Biochemist: The target is the FKBP-type domain of FkpA, a peptidyl-prolyl isomerase from Escherichia coli: SDTVVVNYKGTLIDGKEFDNSYTRGEPLSFRLDGVIPGWTEGLKNIKKGGKIKLVIPPELAYGKAGVPGIPPNSTLVFDVELLDVK

The starting binder is a nanobody: EVQLVESGGGVVQPGGSLRLSCAASGFTLRTSIMYWYRQAAGIERELIASIIFGDLINYVDSVKGRFTISRDNSENTMYLQMNSLRAEDTGLYYCAKGYSMLYRYRSPDELAKYWGQGTLVTVSS

This is the structural model for those sequences.
Amino acid sequence: SDTVVVNYKGTLIDGKEFDNSYTRGEPLSFRLDGVIPGWTEGLKNIKKGGKIKLVIPPELAYGKAGVPGIPPNSTLVFDVELLDVK
Amino acid sequence: EVQLVESGGGVVQPGGSLRLSCAASGFTLRTSIMYWYRQAAGIERELIASIIFGDLINYVDSVKGRFTISRDNSENTMYLQMNSLRAEDTGLYYCAKGYSMLYRYRSPDELAKYWGQGTLVTVSS
């Protein structure tokens, strides 16, 4: 599976921000098979330098249970910039 | 290297208060996903509070209204103010730094990437 390097911002459907690589000041590197399915599916065909908005339904994210900071049945919105594919 | 050091635990009477500190190094606490967990003897570790970007603070029902999570970004330190303590609050309290909100997990413990050593809180009648 590919390792990708991204910048991203994540918000709840109401616009509340829960994660942001730009604010941290460094991109995130990760394996595509280690992330929530909505990211895996959403980044399948994007190329280096590409930008995409992912609107991820709960069943492809954290589902009925949610996680602390992400309520049950949350749709997640990510703005993603693909910096590198390794 | 990421390090988390808890302090402020101790022995306190029911109804009393304690403030726990979590000193962070190796990362910027302000822009991180941070948690407090606790573990009583013979029980699985329980996630009790979280703070994300200052706007998203969550508590489990058993501590809501009694515990307050906060942070001091100039000191790179997170706090847990514990008021109206009860015997069932006795346990080892851990601060933890979470993964980014894009990773899969199977249990509450898998939300945390880095853990402190824990600080003991004893509420004795």

What does the site look like?

Structural biologist: The complexes are modeled, and every binding outcome is a prediction drawn from them rather than a measurement. Numbering is sequential, with no antibody scheme. The binder's CDR3 occupies a pocket lined by target Tyr8, Leu28, Phe30, Val35, Trp39 and Tyr62. CDR2 lies against target Phe18 and Gly69, and CDR1 reaches the target's helical Thr23.

Biochemist: What does L102E do in CDR3?

Structural biologist: Computed binding goes down sharply. Binder Leu102 sits among target Tyr8, Leu28, Phe30, Val35 and Trp39. The variant has no reliable pose, but burying a charge there is probably costly.

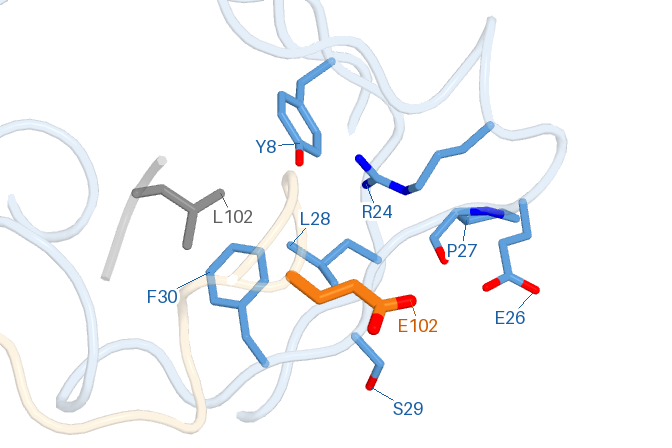
L102E, overlaid on the earlier pose, with the old side chain gray, the new one orange, and target residues including Tyr8, Leu28 and Phe30 blue. Only one of the repeated predictions is pictured each time, with dashes for its possible hydrogen bonds; the text counts only contacts that most of the models share.

Biochemist: And T31Y+Y103V+R104Y, across CDR1 and CDR3?

Structural biologist: The combination is expected to reduce affinity. The original residues touch target Thr23, Phe30 and Val35. The new placement is uncertain, and no single substitution can be blamed.

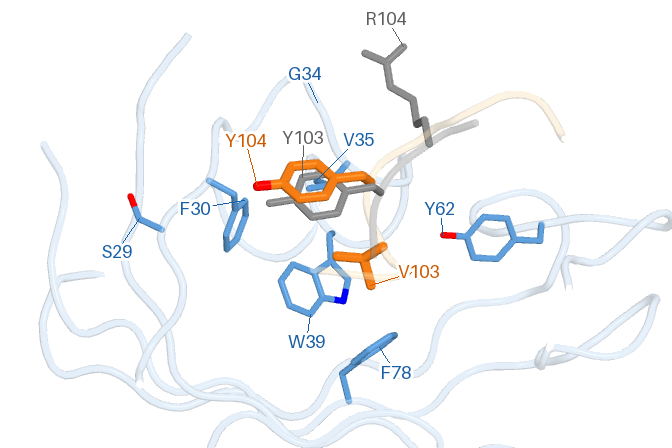
Y103V+R104Y near target Phe30, Val35 and Tyr62.

Biochemist: What about L111I, late in CDR3?

Structural biologist: Computed binding goes down. Leucine rests on the target loop at Val67 and Pro68. Branching nearer the backbone may fit less well, though no dependable pose shows this.

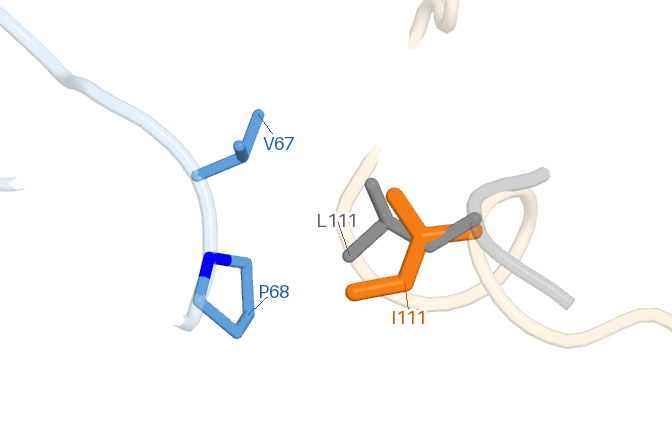
L111I beside target Val67 and Pro68.

Biochemist: How does S50M fare in CDR2?

Structural biologist: It is expected to reduce affinity. Serine only grazes target Pro68 and Gly69. Methionine may crowd them, but its position is unresolved.

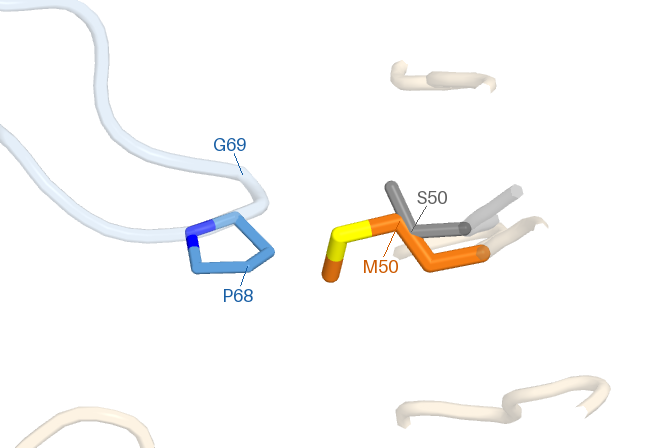
S50M beside target Pro68 and Gly69.

Biochemist: What happens with L102I?

Structural biologist: Computed binding goes up, making this the current lead. Isoleucine trades contact with target Tyr8 for Phe78, keeping its backbone hydrogen bonds to target Ile36 and Tyr62. Its shape apparently suits this hydrophobic pocket better.

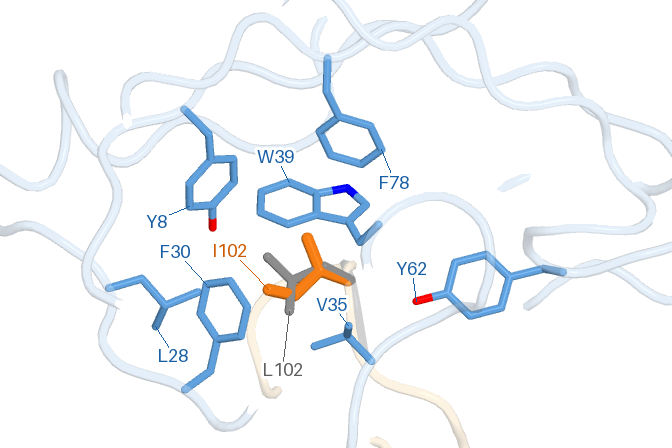
L102I among target Tyr8, Trp39 and Phe78.

Biochemist: And Y35V+I52L+N58L, across CDR1 and CDR2?

Structural biologist: A large loss of affinity is predicted. Binder Ile52 contacts target Phe18 and Gly69, while binder Tyr35 and Asn58 skim target Pro68. With simultaneous changes and no trustworthy pose, the cause stays open.

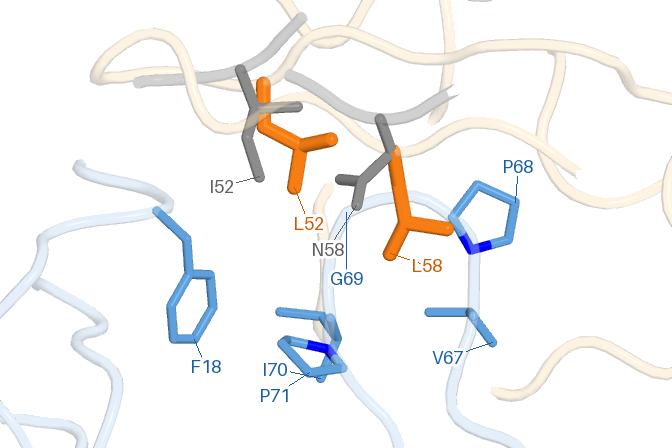
I52L+N58L near target Phe18, Pro68 and Gly69.

Biochemist: What does L56I do in CDR2?

Structural biologist: Computed binding holds steady, so the current lead stays. The side chain shifts from target Lys16 and Phe18 to Gly69, seemingly an even exchange.

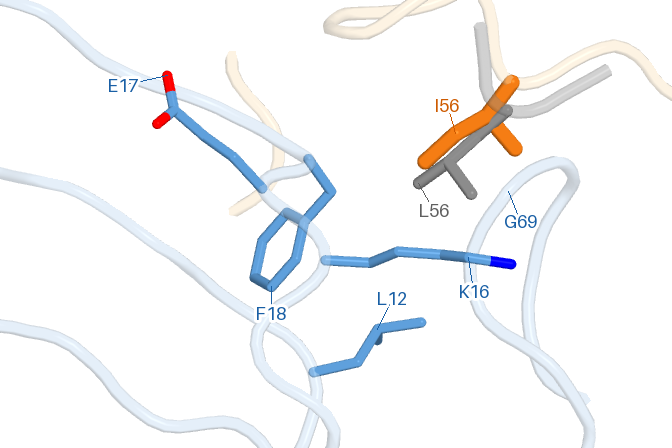
L56I near target Lys16, Phe18 and Gly69.

Biochemist: And F53G+L56I+M101L?

Structural biologist: Predicted affinity is about the same, and the set is not kept. Binder Gly53 gives up the ring's packing against target Phe18, Asp19 and Asn20. In CDR3, Leu101 retains target Phe18 and Ile70 but loses Tyr62 and Val67. Binder Ile56 adds target Gly69. The contacts don't explain why the losses cost so little.

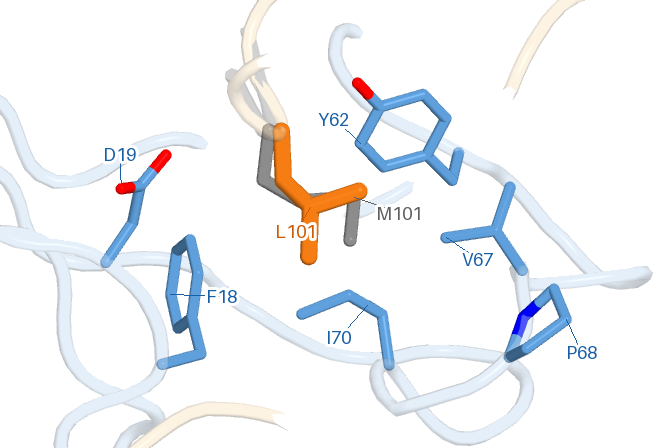
M101L among target Phe18, Tyr62, Val67 and Ile70.

Biochemist: What about Y103L?

Structural biologist: Computed binding goes down. Tyrosine lies against target Phe30 and Val35, with a backbone hydrogen bond to target Tyr62. Leucine loses these and touches target Leu28 instead, suggesting that hydrophobicity alone cannot replace the broad ring.

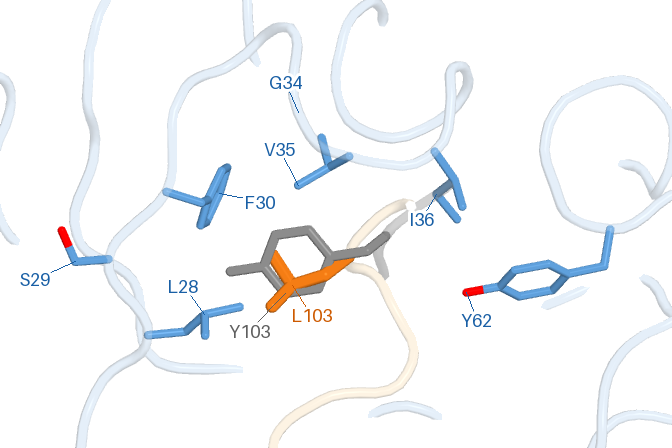
Y103L near target Leu28, Phe30 and Val35.

Biochemist: How does N58Y fare?

Structural biologist: It is expected to enhance affinity and joins L102I in the current lead. Asparagine hardly reaches the target loop, whereas tyrosine settles against target Pro68. Aromatic rings pair well with proline, which plausibly explains the gain.

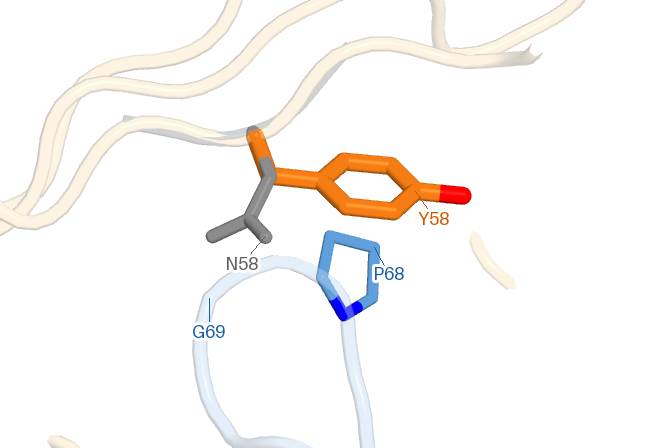
N58Y beside target Pro68 and Gly69.

Biochemist: And F53Y?

Structural biologist: Computed binding is essentially unchanged, so phenylalanine stays. Both rings cover target Glu17 through Asn20. Tyrosine adds a hydrogen bond to target Thr23, which may merely replace one to water.

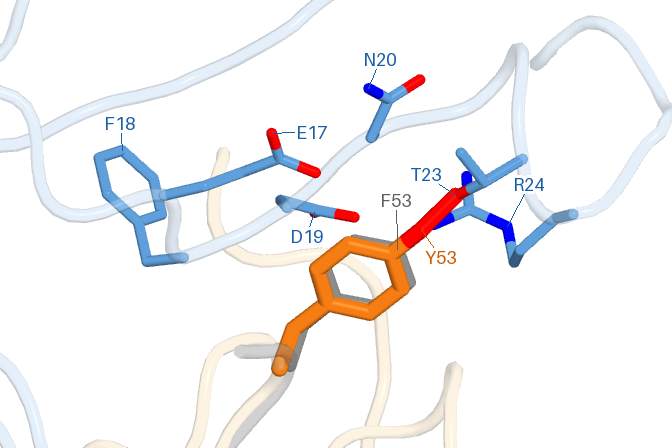
F53Y near target Phe18, Asn20 and Thr23.

Biochemist: What does R104F do in CDR3?

Structural biologist: Computed binding goes down steeply. Arginine lies along target Val35 and Ile36. Phenylalanine loses that packing, though its backbone bonds to target Gly34. Binder Met101 also loses packing on target Tyr62 and Val67, and binder Ile102 its bond to that tyrosine, so the loop may sit differently.

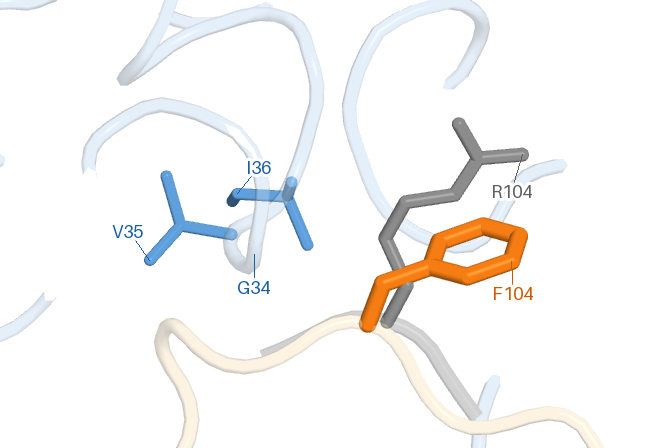
R104F beside target Gly34, Val35 and Ile36.

Biochemist: What about T31F+F53G+L56I?

Structural biologist: Together they are expected to enhance affinity, and all enter the current lead. Binder Phe31 keeps target Thr23 but loses Arg24, binder Gly53 sheds the ring contacts, and binder Ile56 adds target Gly69. Nearby, binder Ile33 now meets target Asp19. The loops may nestle closer, but no substitution earns the credit alone.

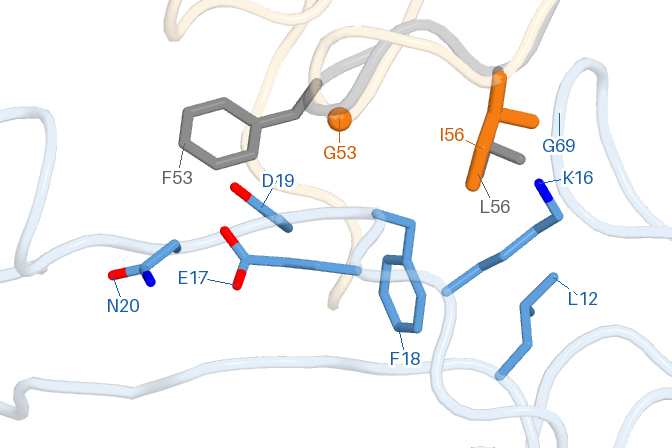
F53G+L56I near target Lys16, Phe18 and Gly69.

Biochemist: How does Y103H fare?

Structural biologist: It is expected to reduce affinity greatly. Histidine keeps the backbone bond to target Tyr62 but loses target Phe30 and Val35. As with leucine, leaving that patch probably hurts, and a polar ring may suit it even less.

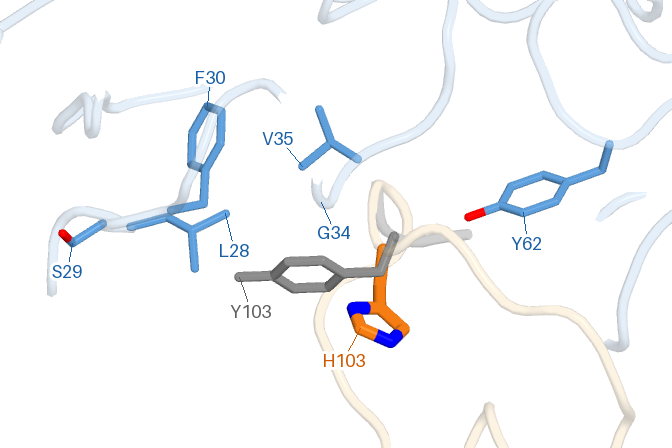
Y103H near target Phe30, Val35 and Tyr62.

Biochemist: And S50Q?

Structural biologist: Computed binding goes far down. Glutamine reaches target Pro68 and hydrogen-bonds to the target Gly69 backbone, both only brushed by serine. However, binder Met101 loses target Tyr62 and Val67. Taken with S50M, this suggests that a longer side chain disturbs neighboring packing.

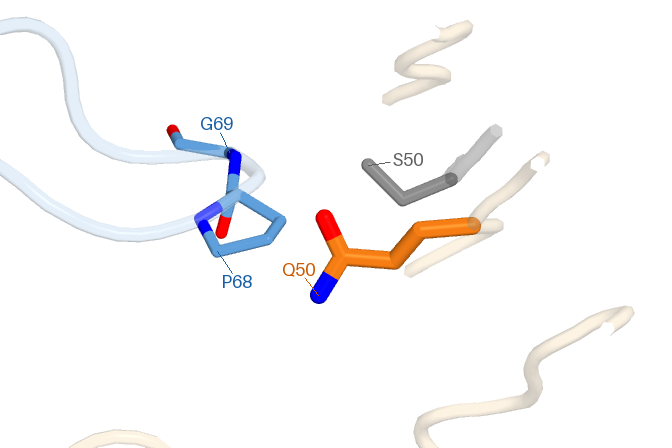
S50Q beside target Pro68 and Gly69.

Biochemist: What happens with S100T in CDR3?

Structural biologist: Predicted affinity falls sharply. Serine hydrogen-bonds to target Tyr8 and Arg24, while threonine swaps the latter for target Asp19. Binder Ile33 loses target Asp19, and binder Met101 loses target Val67. The extra methyl may upset a tight fit.

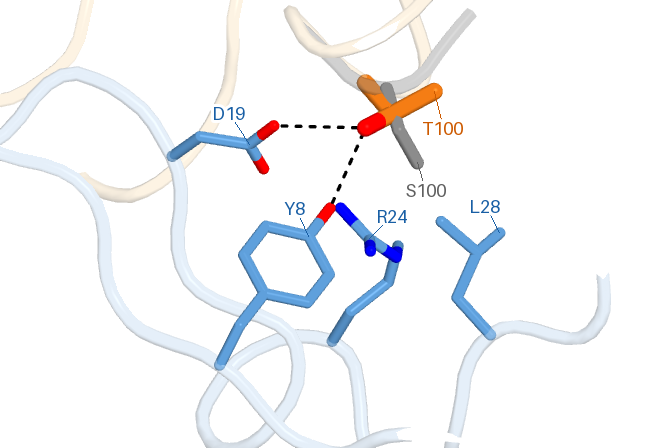
S100T among target Tyr8, Asp19 and Arg24.

Biochemist: And Y105I, further along that loop?

Structural biologist: Computed binding goes down. Tyrosine spans target Tyr62 and Val67, but isoleucine reaches only the valine, and binder Ile102 loses its backbone bond to target Tyr62. The ring may help seat the loop.

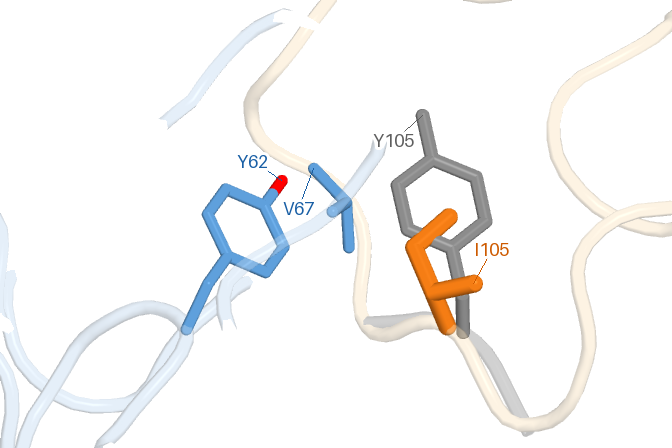
Y105I beside target Tyr62 and Val67.

Biochemist: What does I52L do alone?

Structural biologist: Computed binding goes up, and this becomes the current lead. Leucine keeps target Phe18 and Gly69 and adds Ile70, while binder Gly53 gains a backbone hydrogen bond with target Phe18. Both additions probably help. The loss with Y35V+I52L+N58L may therefore reflect the other substitutions or the different background.

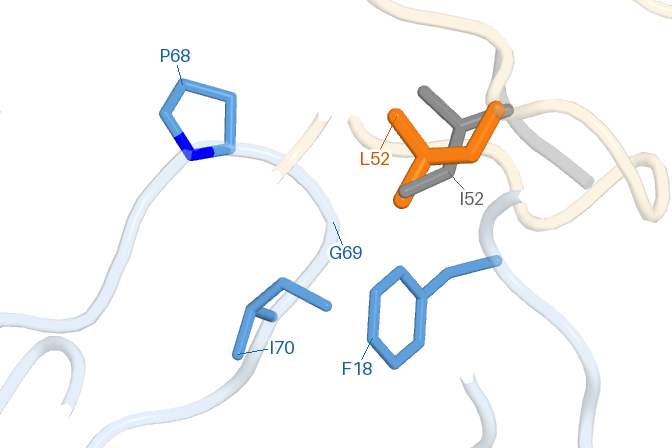
I52L among target Phe18, Gly69 and Ile70.

Biochemist: What about F31H?

Structural biologist: Expected affinity stays level, and phenylalanine remains. Either ring rests on target Thr23, so this contact seems tolerant of polarity.

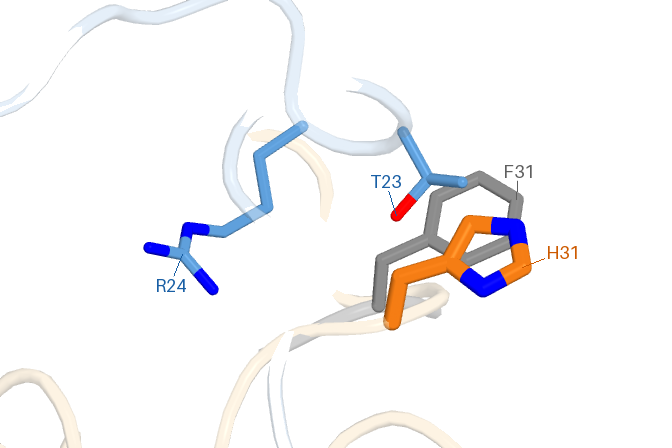
F31H near target Thr23 and Arg24.

Biochemist: Which variant is best overall?

Structural biologist: The one carrying T31F+I52L+F53G+L56I+N58Y+L102I, with a confidently modeled interface and computed binding far above the start: EVQLVESGGGVVQPGGSLRLSCAASGFTLRFSIMYWYRQAAGIERELIASILGGDIIYYVDSVKGRFTISRDNSENTMYLQMNSLRAEDTGLYYCAKGYSMIYRYRSPDELAKYWGQGTLVTVSS

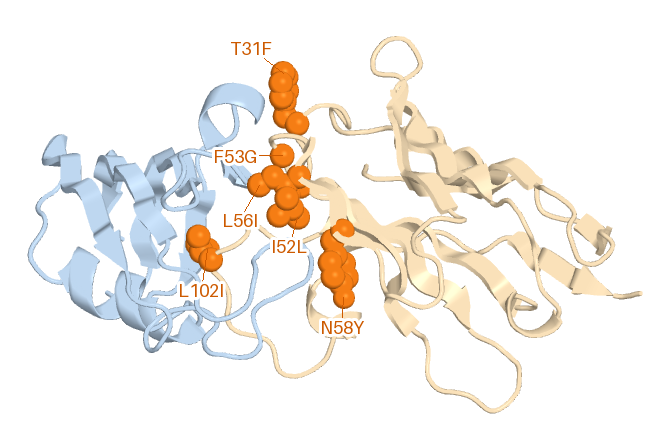
The final complex, with the target pale blue, the binder pale orange and side chains that differ from the start as orange spheres.

Biochemist: So what does this target want from a binder?

Structural biologist: The predictions favor a closely fitted CDR3. Binder Ile102 fills the hydrophobic pocket, flanked by a small hydrogen-bonding Ser100 and a nonpolar Met101. Tyrosine is favored at binder 103, against target Phe30 and Val35, and at binder 105, against target Tyr62 and Val67. Between them, arginine fares far better than phenylalanine.

In CDR2, they favor leucine at 52 reaching target Ile70, tyrosine at 58 on target Pro68, and a small serine at 50. Binder Phe31, Gly53 and Ile56 help as a set, though each position tolerates alternatives.

They argue against a negative charge at binder 102, longer side chains at 50, branching next to the backbone at 100 or 111, and smaller replacements for the tyrosines at 103 and 105. An added hydrogen bond offers little predicted benefit when the surrounding packing suffers.